# Fitting a helical minibinder to Lreu_0534

A tyrosine sits on the last helix of the UPF0297 protein Lreu_0534 from Limosilactobacillus reuteri, offering a broad ring and a hydroxyl group beside a stretch of leucines, isoleucines and valines. That surface was the target for a 71-residue minibinder with three helices.

Target sequence: MATNDKTMFFDFGQERQEDIKQTLKTVYESLEEKGYNPINQIVGYLLSGDPAYIPRLNDARNLIRQHERDEIIEELVRSYLKNNGETK

Starting binder: PSEAERERRDLLDAARMMKEMLRRPSSREEKAHYREIARIIAIAAFEGGVSPEQPRAFMRHIRALRRAMAQ

A model of the two together, with the target as the first chain:
Amino acid sequence: MATNDKTMFFDFGQERQEDIKQTLKTVYESLEEKGYNPINQIVGYLLSGDPAYIPRLNDARNLIRQHERDEIIEELVRSYLKNNGETK
Amino acid sequence: PSEAERERRDLLDAARMMKEMLRRPSSREEKAHYREIARIIAIAAFEGGVSPEQPRAFMRHIRALRRAMAQ
């Protein structure tokens, strides 16, 4: 029995935001495990689009590629605002 | 407008400018500013804090990027 599509009034933006947050956490931790500076590697990926900046460990390379880079940038900005007393 | 509202607007402008980076080639000068902006945002997002000087550095790079793009 398929769910009623009319109930798609749910805010799917929250689920996507949570997926991006989990991906970024996994990516950051995987970079630390590999001995990289996670900030430098993530920034390198965002500027270049080259997935080689991100290791395969914990499936991190595949996970980060599941999201558009502009979605990742937006999530980082939202986190910045939250950490500095701004709430969305 | 409060200082917090202005900072929020500036950050959203920065995000929009960084998304524009994804859509067109950037000069070496523009990329240097994009890199520093991205570093500041990422540090705050992942590591939960910024030094007192990072907001000034952030705005300096935003303004420089605006100037570079207007040329």
């Amino acid at each position: 029995m398929a769910t009623n599509d009319k109930t798609m009034f749910f805010d799917f933006g929250q689920e996507r935001q949570e997926d991006i947050k989990q991906t970024l956490k996994t990516v950051y931790e995987s970079l630390e495990e590999k001995g990289y500076n996670p900030i430098n590697q993530i920034v390198g990926y965002l500027l270049s689009g080259d997935p080689a900046y991100i290791p395969r460990l914990n499936d991190a390379r595949n996970l980060i590629r599941q999201h558009e880079r502009d979605e990742i940038i937006e999530e980082l900005v939202r986190s910045y605002l939250k950490n500095n007393g701004e709430t969305k | 407008p409060s200082e917090a509202e202005r900072e929020r607007r500036d950050l959203l402008d920065a995000a929009r400018m960084m998304k524009e980076m994804l859509r067109r080639p950037s000069s070496r000068e523009e990329k240097a500013h994009y890199r520093e902006i991205a570093r500041i945002i990422a540090i705050a997002a992942f590591e939960g804090g910024v030094s007192p000087e990072q907001p000034r550095a952030f705005m300096r790079h935003i303004r420089a990027l605006r100037r570079a793009m207007a040329q």

All structures and binding effects here are model predictions, and experiments might show something different. Each design was made from the best one so far, called the baseline, and compared with it.

At the start, the binder's first helix lay along the target from Arg69 to Leu81, a stretch that includes that tyrosine, Tyr80. Its second helix crossed target Leu47, Val43 and Ile39 and reached Tyr28.

## The end of the second helix

The first design carried I43M, at a position where the binder's isoleucine rested on target Ile39. Its predicted association with the target was slightly favored over the baseline. Methionine kept the same partner, and binder Arg39 now touched it too. A longer, more flexible side chain may settle more easily here. I43M was carried forward.

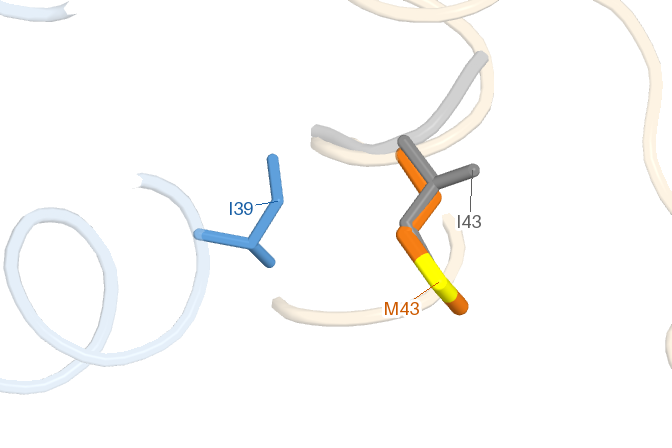
I43M beside target Ile39, with the old side chain in gray, the new one in orange and the target residue in blue. Throughout, dashed lines are the polar contacts of just the one model drawn; a bond that most other predictions lack is treated as absent in the text.

Next came A45L+R66K. Binder Ala45 sat against target Leu76 and made a backbone hydrogen bond to Asn83, while binder Arg66, on the third helix, had no lasting target contact. Introducing the pair sharply decreased predicted affinity. Leu45 reached target Leu76 and Ser79, Lys66 stayed off the interface, and the first helix's contacts shifted. Crowding at position 45 is a plausible cause, though neither mutation was tested alone.

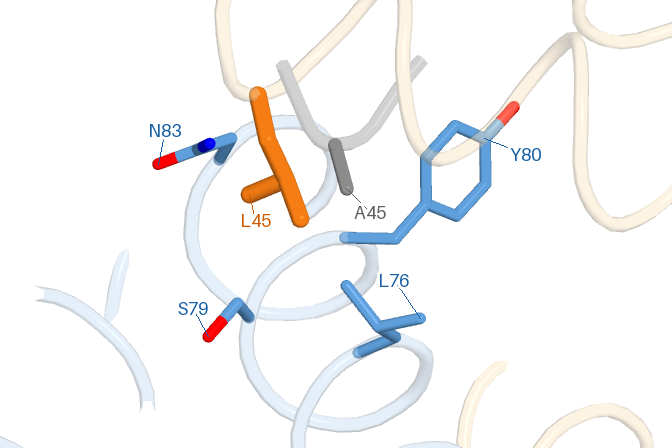
A45L with target Leu76, Ser79, Tyr80 and Asn83.

E7D+M43V changed binder Glu7, which had no steady partner on the target, and Met43, which lay on target Ile39. The binder bearing both underperformed the baseline in the predictions. Asp7 found no partner either. Val43 still touched target Ile39, but binder Arg39 no longer did. Valine may be too short to cover this spot well, although the two effects cannot be separated.

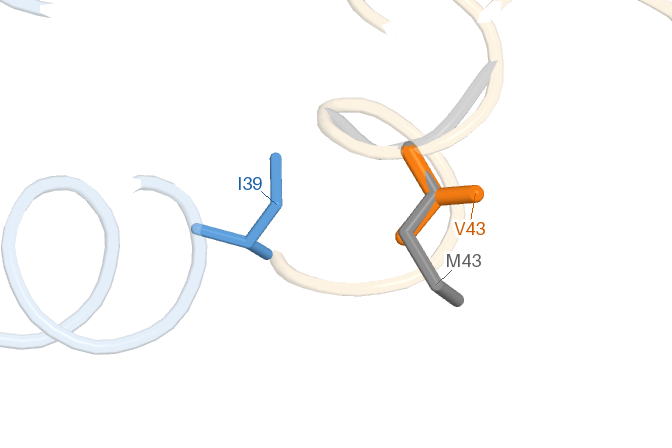
M43V next to target Ile39.

## Around the rim of the site

L22R replaced a first-helix leucine that lay across target Arg69, Asp70 and Ile73. The mutation appeared to impair modelled binding. Arg22 formed a salt bridge with target Asp70, but it also sat near the positive charge of Arg69 and gave up Ile73. The salt bridge from binder Lys19 to target Glu74 disappeared too. One new charge pair probably could not repay the repulsion and lost contacts.

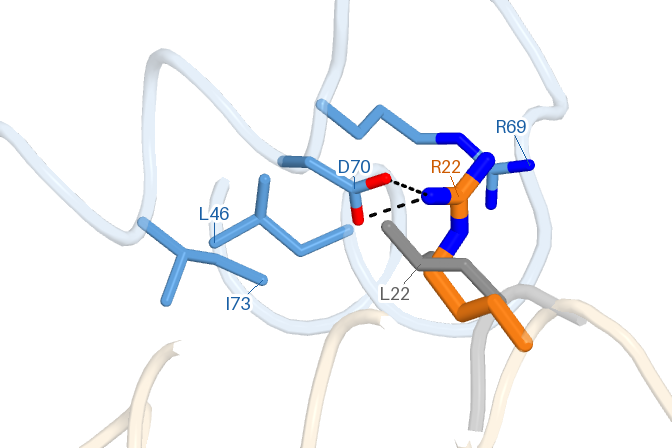
L22R among target Leu46, Arg69, Asp70 and Ile73.

In the loop after the second helix, binder Glu47 hydrogen-bonded to target Tyr28 and touched both that residue and Ile39. With E47Y, the result was essentially no shift in predicted binding. Tyrosine preserved all of those contacts, which suggests that they did not depend on a negative charge. The baseline kept its glutamate.

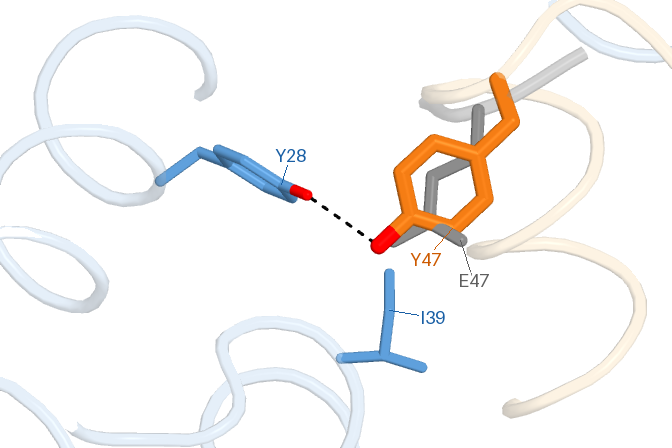
E47Y with target Tyr28 and Ile39.

F46I altered the neighboring binder residue, whose ring nestled among target Leu24, Tyr28, Ile39, Ile42 and Leu76. For this design, computed association was slightly disfavored relative to the baseline. Ile46 held most of those partners and added a backbone hydrogen bond to target Lys88, but lost Ile42. The smaller side chain probably filled the hydrophobic pocket less completely.

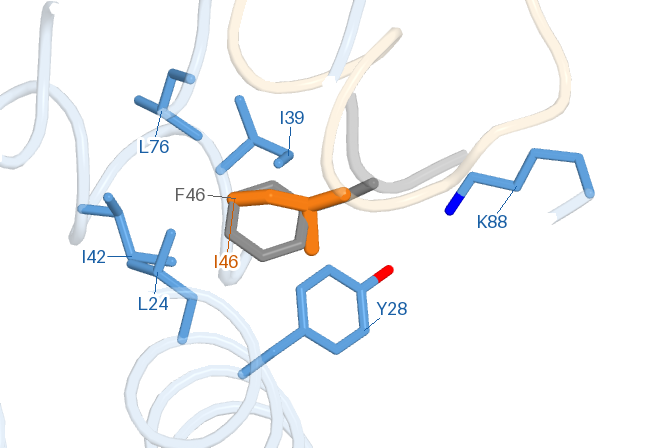
F46I with target Leu24, Tyr28, Ile39, Ile42, Leu76 and Lys88.

Early in the first helix, binder Arg8 leaned on target Leu81. Introducing R8I decreased the expected affinity. Isoleucine still touched the same leucine, while farther along the helix binder Leu22 lost target Arg69 and Asp70. The helix may have shifted, but the local contacts do not explain the decline.

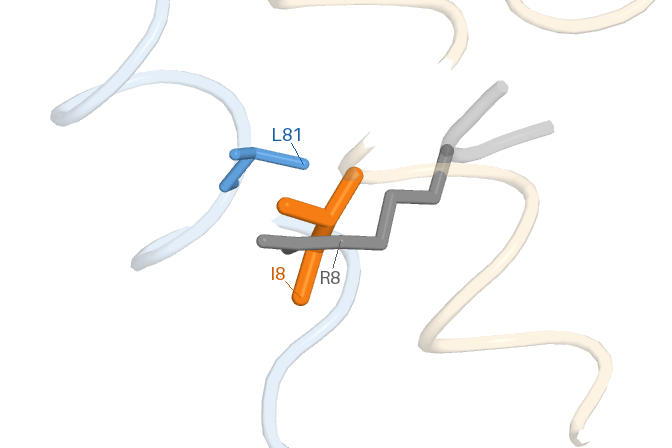
R8I beside target Leu81.

## The patch around target Leu46 and Ile73

Y34F removed the hydroxyl from a second-helix tyrosine that only grazed target Leu47. The binder bearing it was predicted to outperform the baseline. Phe34 packed against target Leu46, Leu47 and Ile73, and binder Arg23 gained a salt bridge to target Asp70. Burying a hydroxyl without a partner is costly, so its removal probably let the ring settle into this nonpolar patch. Y34F joined I43M in the baseline.

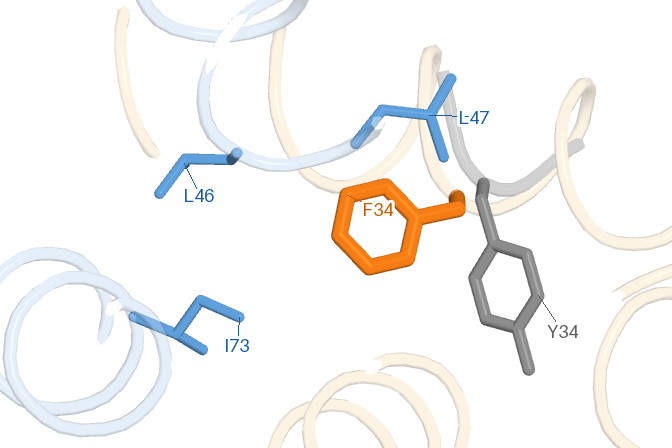
Y34F with target Leu46, Leu47 and Ile73.

On the first helix, M18W replaced a methionine that by now just brushed target Ile73. This mutation appeared to impair predicted binding severely. Trp18 contacted target Leu46 and Ile73, but binder Phe34 lost the former and binder Leu22 the latter. The bulky indole seems to have won its contacts by displacing neighbors that already fitted well.

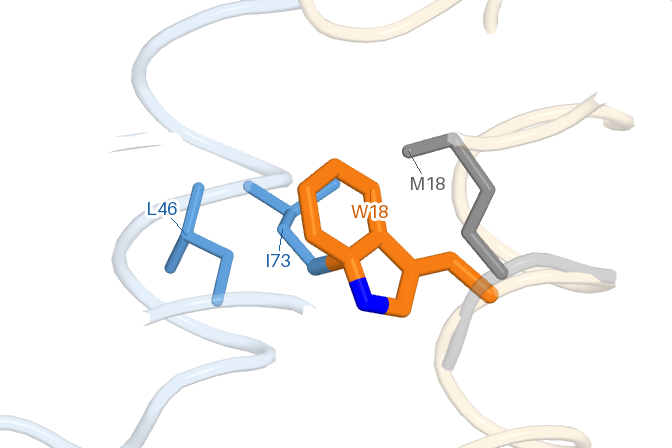
M18W with target Leu46 and Ile73.

## Beside target Tyr80

I41L+P55H changed two helices at once. Binder Ile41, on the second, touched target Leu76 and Tyr80, while binder Pro55, on the third, made no stable target contact. Together the mutations brought an improvement in computed binding, and both entered the baseline.

Leu41 kept the old partners and added target Val77. His55 lay against target Tyr80 and hydrogen-bonded to it, and binder Val50 also met that ring, although binder Phe46 lost target Ile42 and Leu76. Enclosing the tyrosine may explain the gain, as may leucine's shape or the removal of a proline from a helix. No design isolated either mutation.

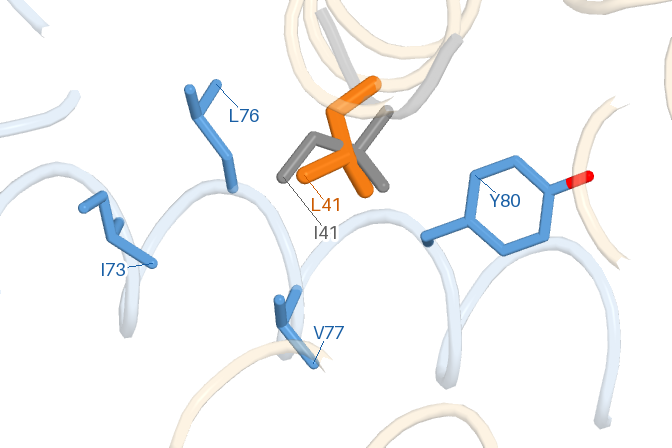
I41L with target Ile73, Leu76, Val77 and Tyr80.

## Across target Leu47 and Val77

K31I replaced a second-helix lysine resting on target Leu47. The modelled association was on par with the baseline, and the mutation was not kept. Ile31 touched the same leucine, so the hydrocarbon stem of lysine may already have supplied what this position needed.

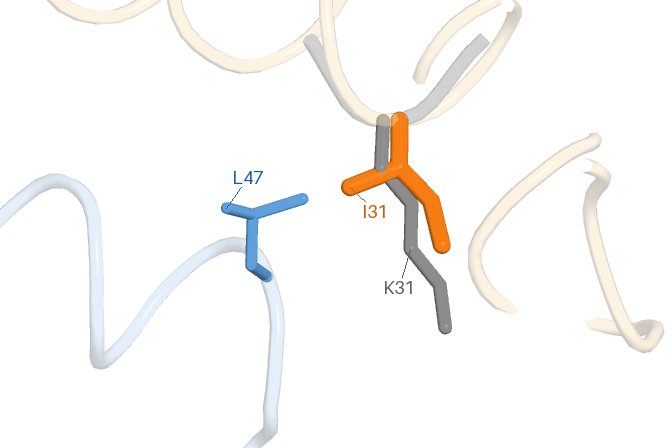
K31I beside target Leu47.

Binder Phe34 now lay against target Leu46 and Leu47. Introducing F34M left predicted affinity about unchanged. Met34 retained only the contact with target Leu47, while binder Arg8 gained a salt bridge to target Glu86. A long, flexible hydrophobic chain could apparently stand in for the ring, perhaps helped by that distant pairing. Phenylalanine stayed.

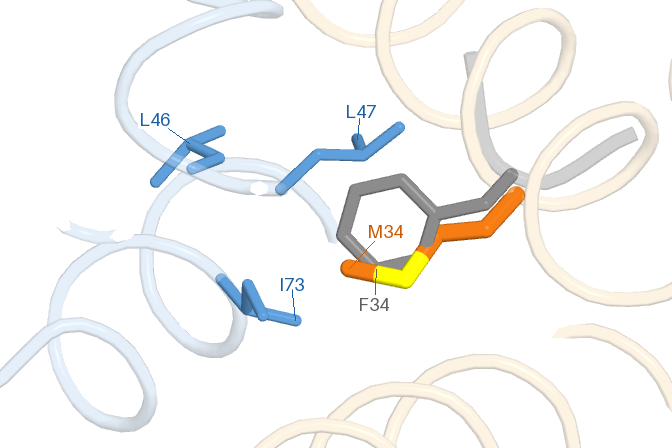
F34M with target Leu46, Leu47 and Ile73.

A15L+M43I enlarged binder Ala15, which touched target Val77, and restored isoleucine where Met43 met target Ile39. The binder bearing this pair performed like the baseline in the predictions and was set aside. Leu15 spread across target Ile73, Glu74 and Val77, and Ile43 kept the contact with target Ile39, but binder Lys19 lost its salt bridge to target Glu74. Added packing may have been offset by that loss and by giving up methionine's slight advantage.

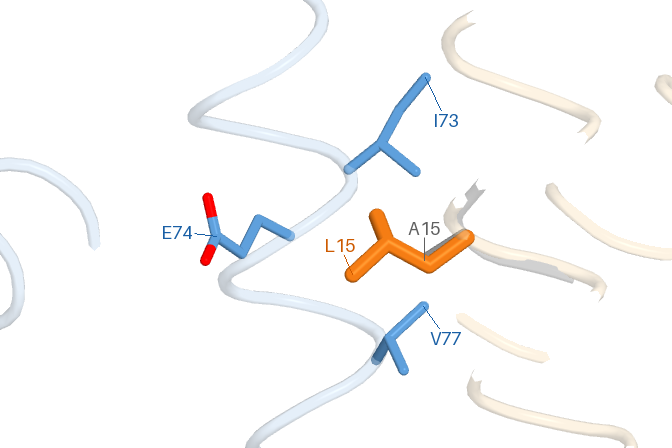
A15L with target Ile73, Glu74 and Val77.

F34L put a branched side chain in place of the binder ring covering target Leu46 and Leu47. It appeared to impair computed binding, so the baseline stood. Leu34 only skimmed target Leu47, and binder Lys31, Arg35 and Arg39 each lost a contact along the second helix. Since methionine was tolerated, the likely problem was leucine's reach or shape more than the missing ring.

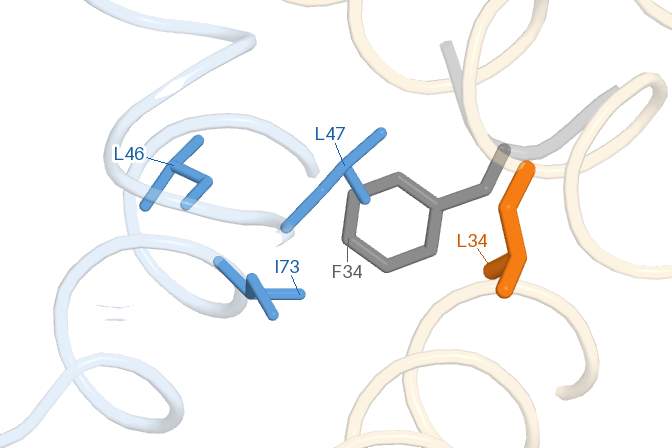
F34L with target Leu46, Leu47 and Ile73.

## The interface as a whole

The best design carried Y34F+I41L+I43M+P55H. It was predicted to bind far better than the starting binder, and its interface was modelled with confidence.

Final binder: PSEAERERRDLLDAARMMKEMLRRPSSREEKAHFREIARILAMAAFEGGVSPEQHRAFMRHIRALRRAMAQ

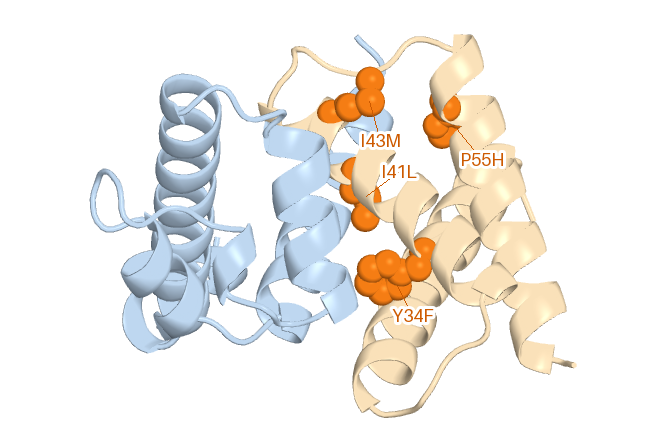
The final complex, with the target in pale blue, the binder in pale orange and the side chains changed by Y34F+I41L+I43M+P55H as orange spheres.

The predictions favor closely fitted hydrophobic side chains along the binder's second helix. Position 34 needs a nonpolar residue with enough reach for the patch at target Leu46 and Leu47, where phenylalanine or methionine is preferred to tyrosine or leucine. Methionine at 43 has a slight edge against target Ile39, as does phenylalanine at 46 against target Leu24 and Tyr28. Binder Leu41 and His55 are favored as a pair, giving target Tyr80 both packing and a hydrogen bond.

On the binder's first helix, the predictions favor keeping Arg8 against target Leu81, and Met18 and Leu22 against target Ile73. Beside them, binder Lys19 and Arg23 pair with target Glu74 and Asp70. Binder positions 31 and 47 accepted a more hydrophobic residue without benefit. The things to avoid are tryptophan's bulk at 18, probably a large side chain at 45, and a positive charge at 22, next to target Arg69.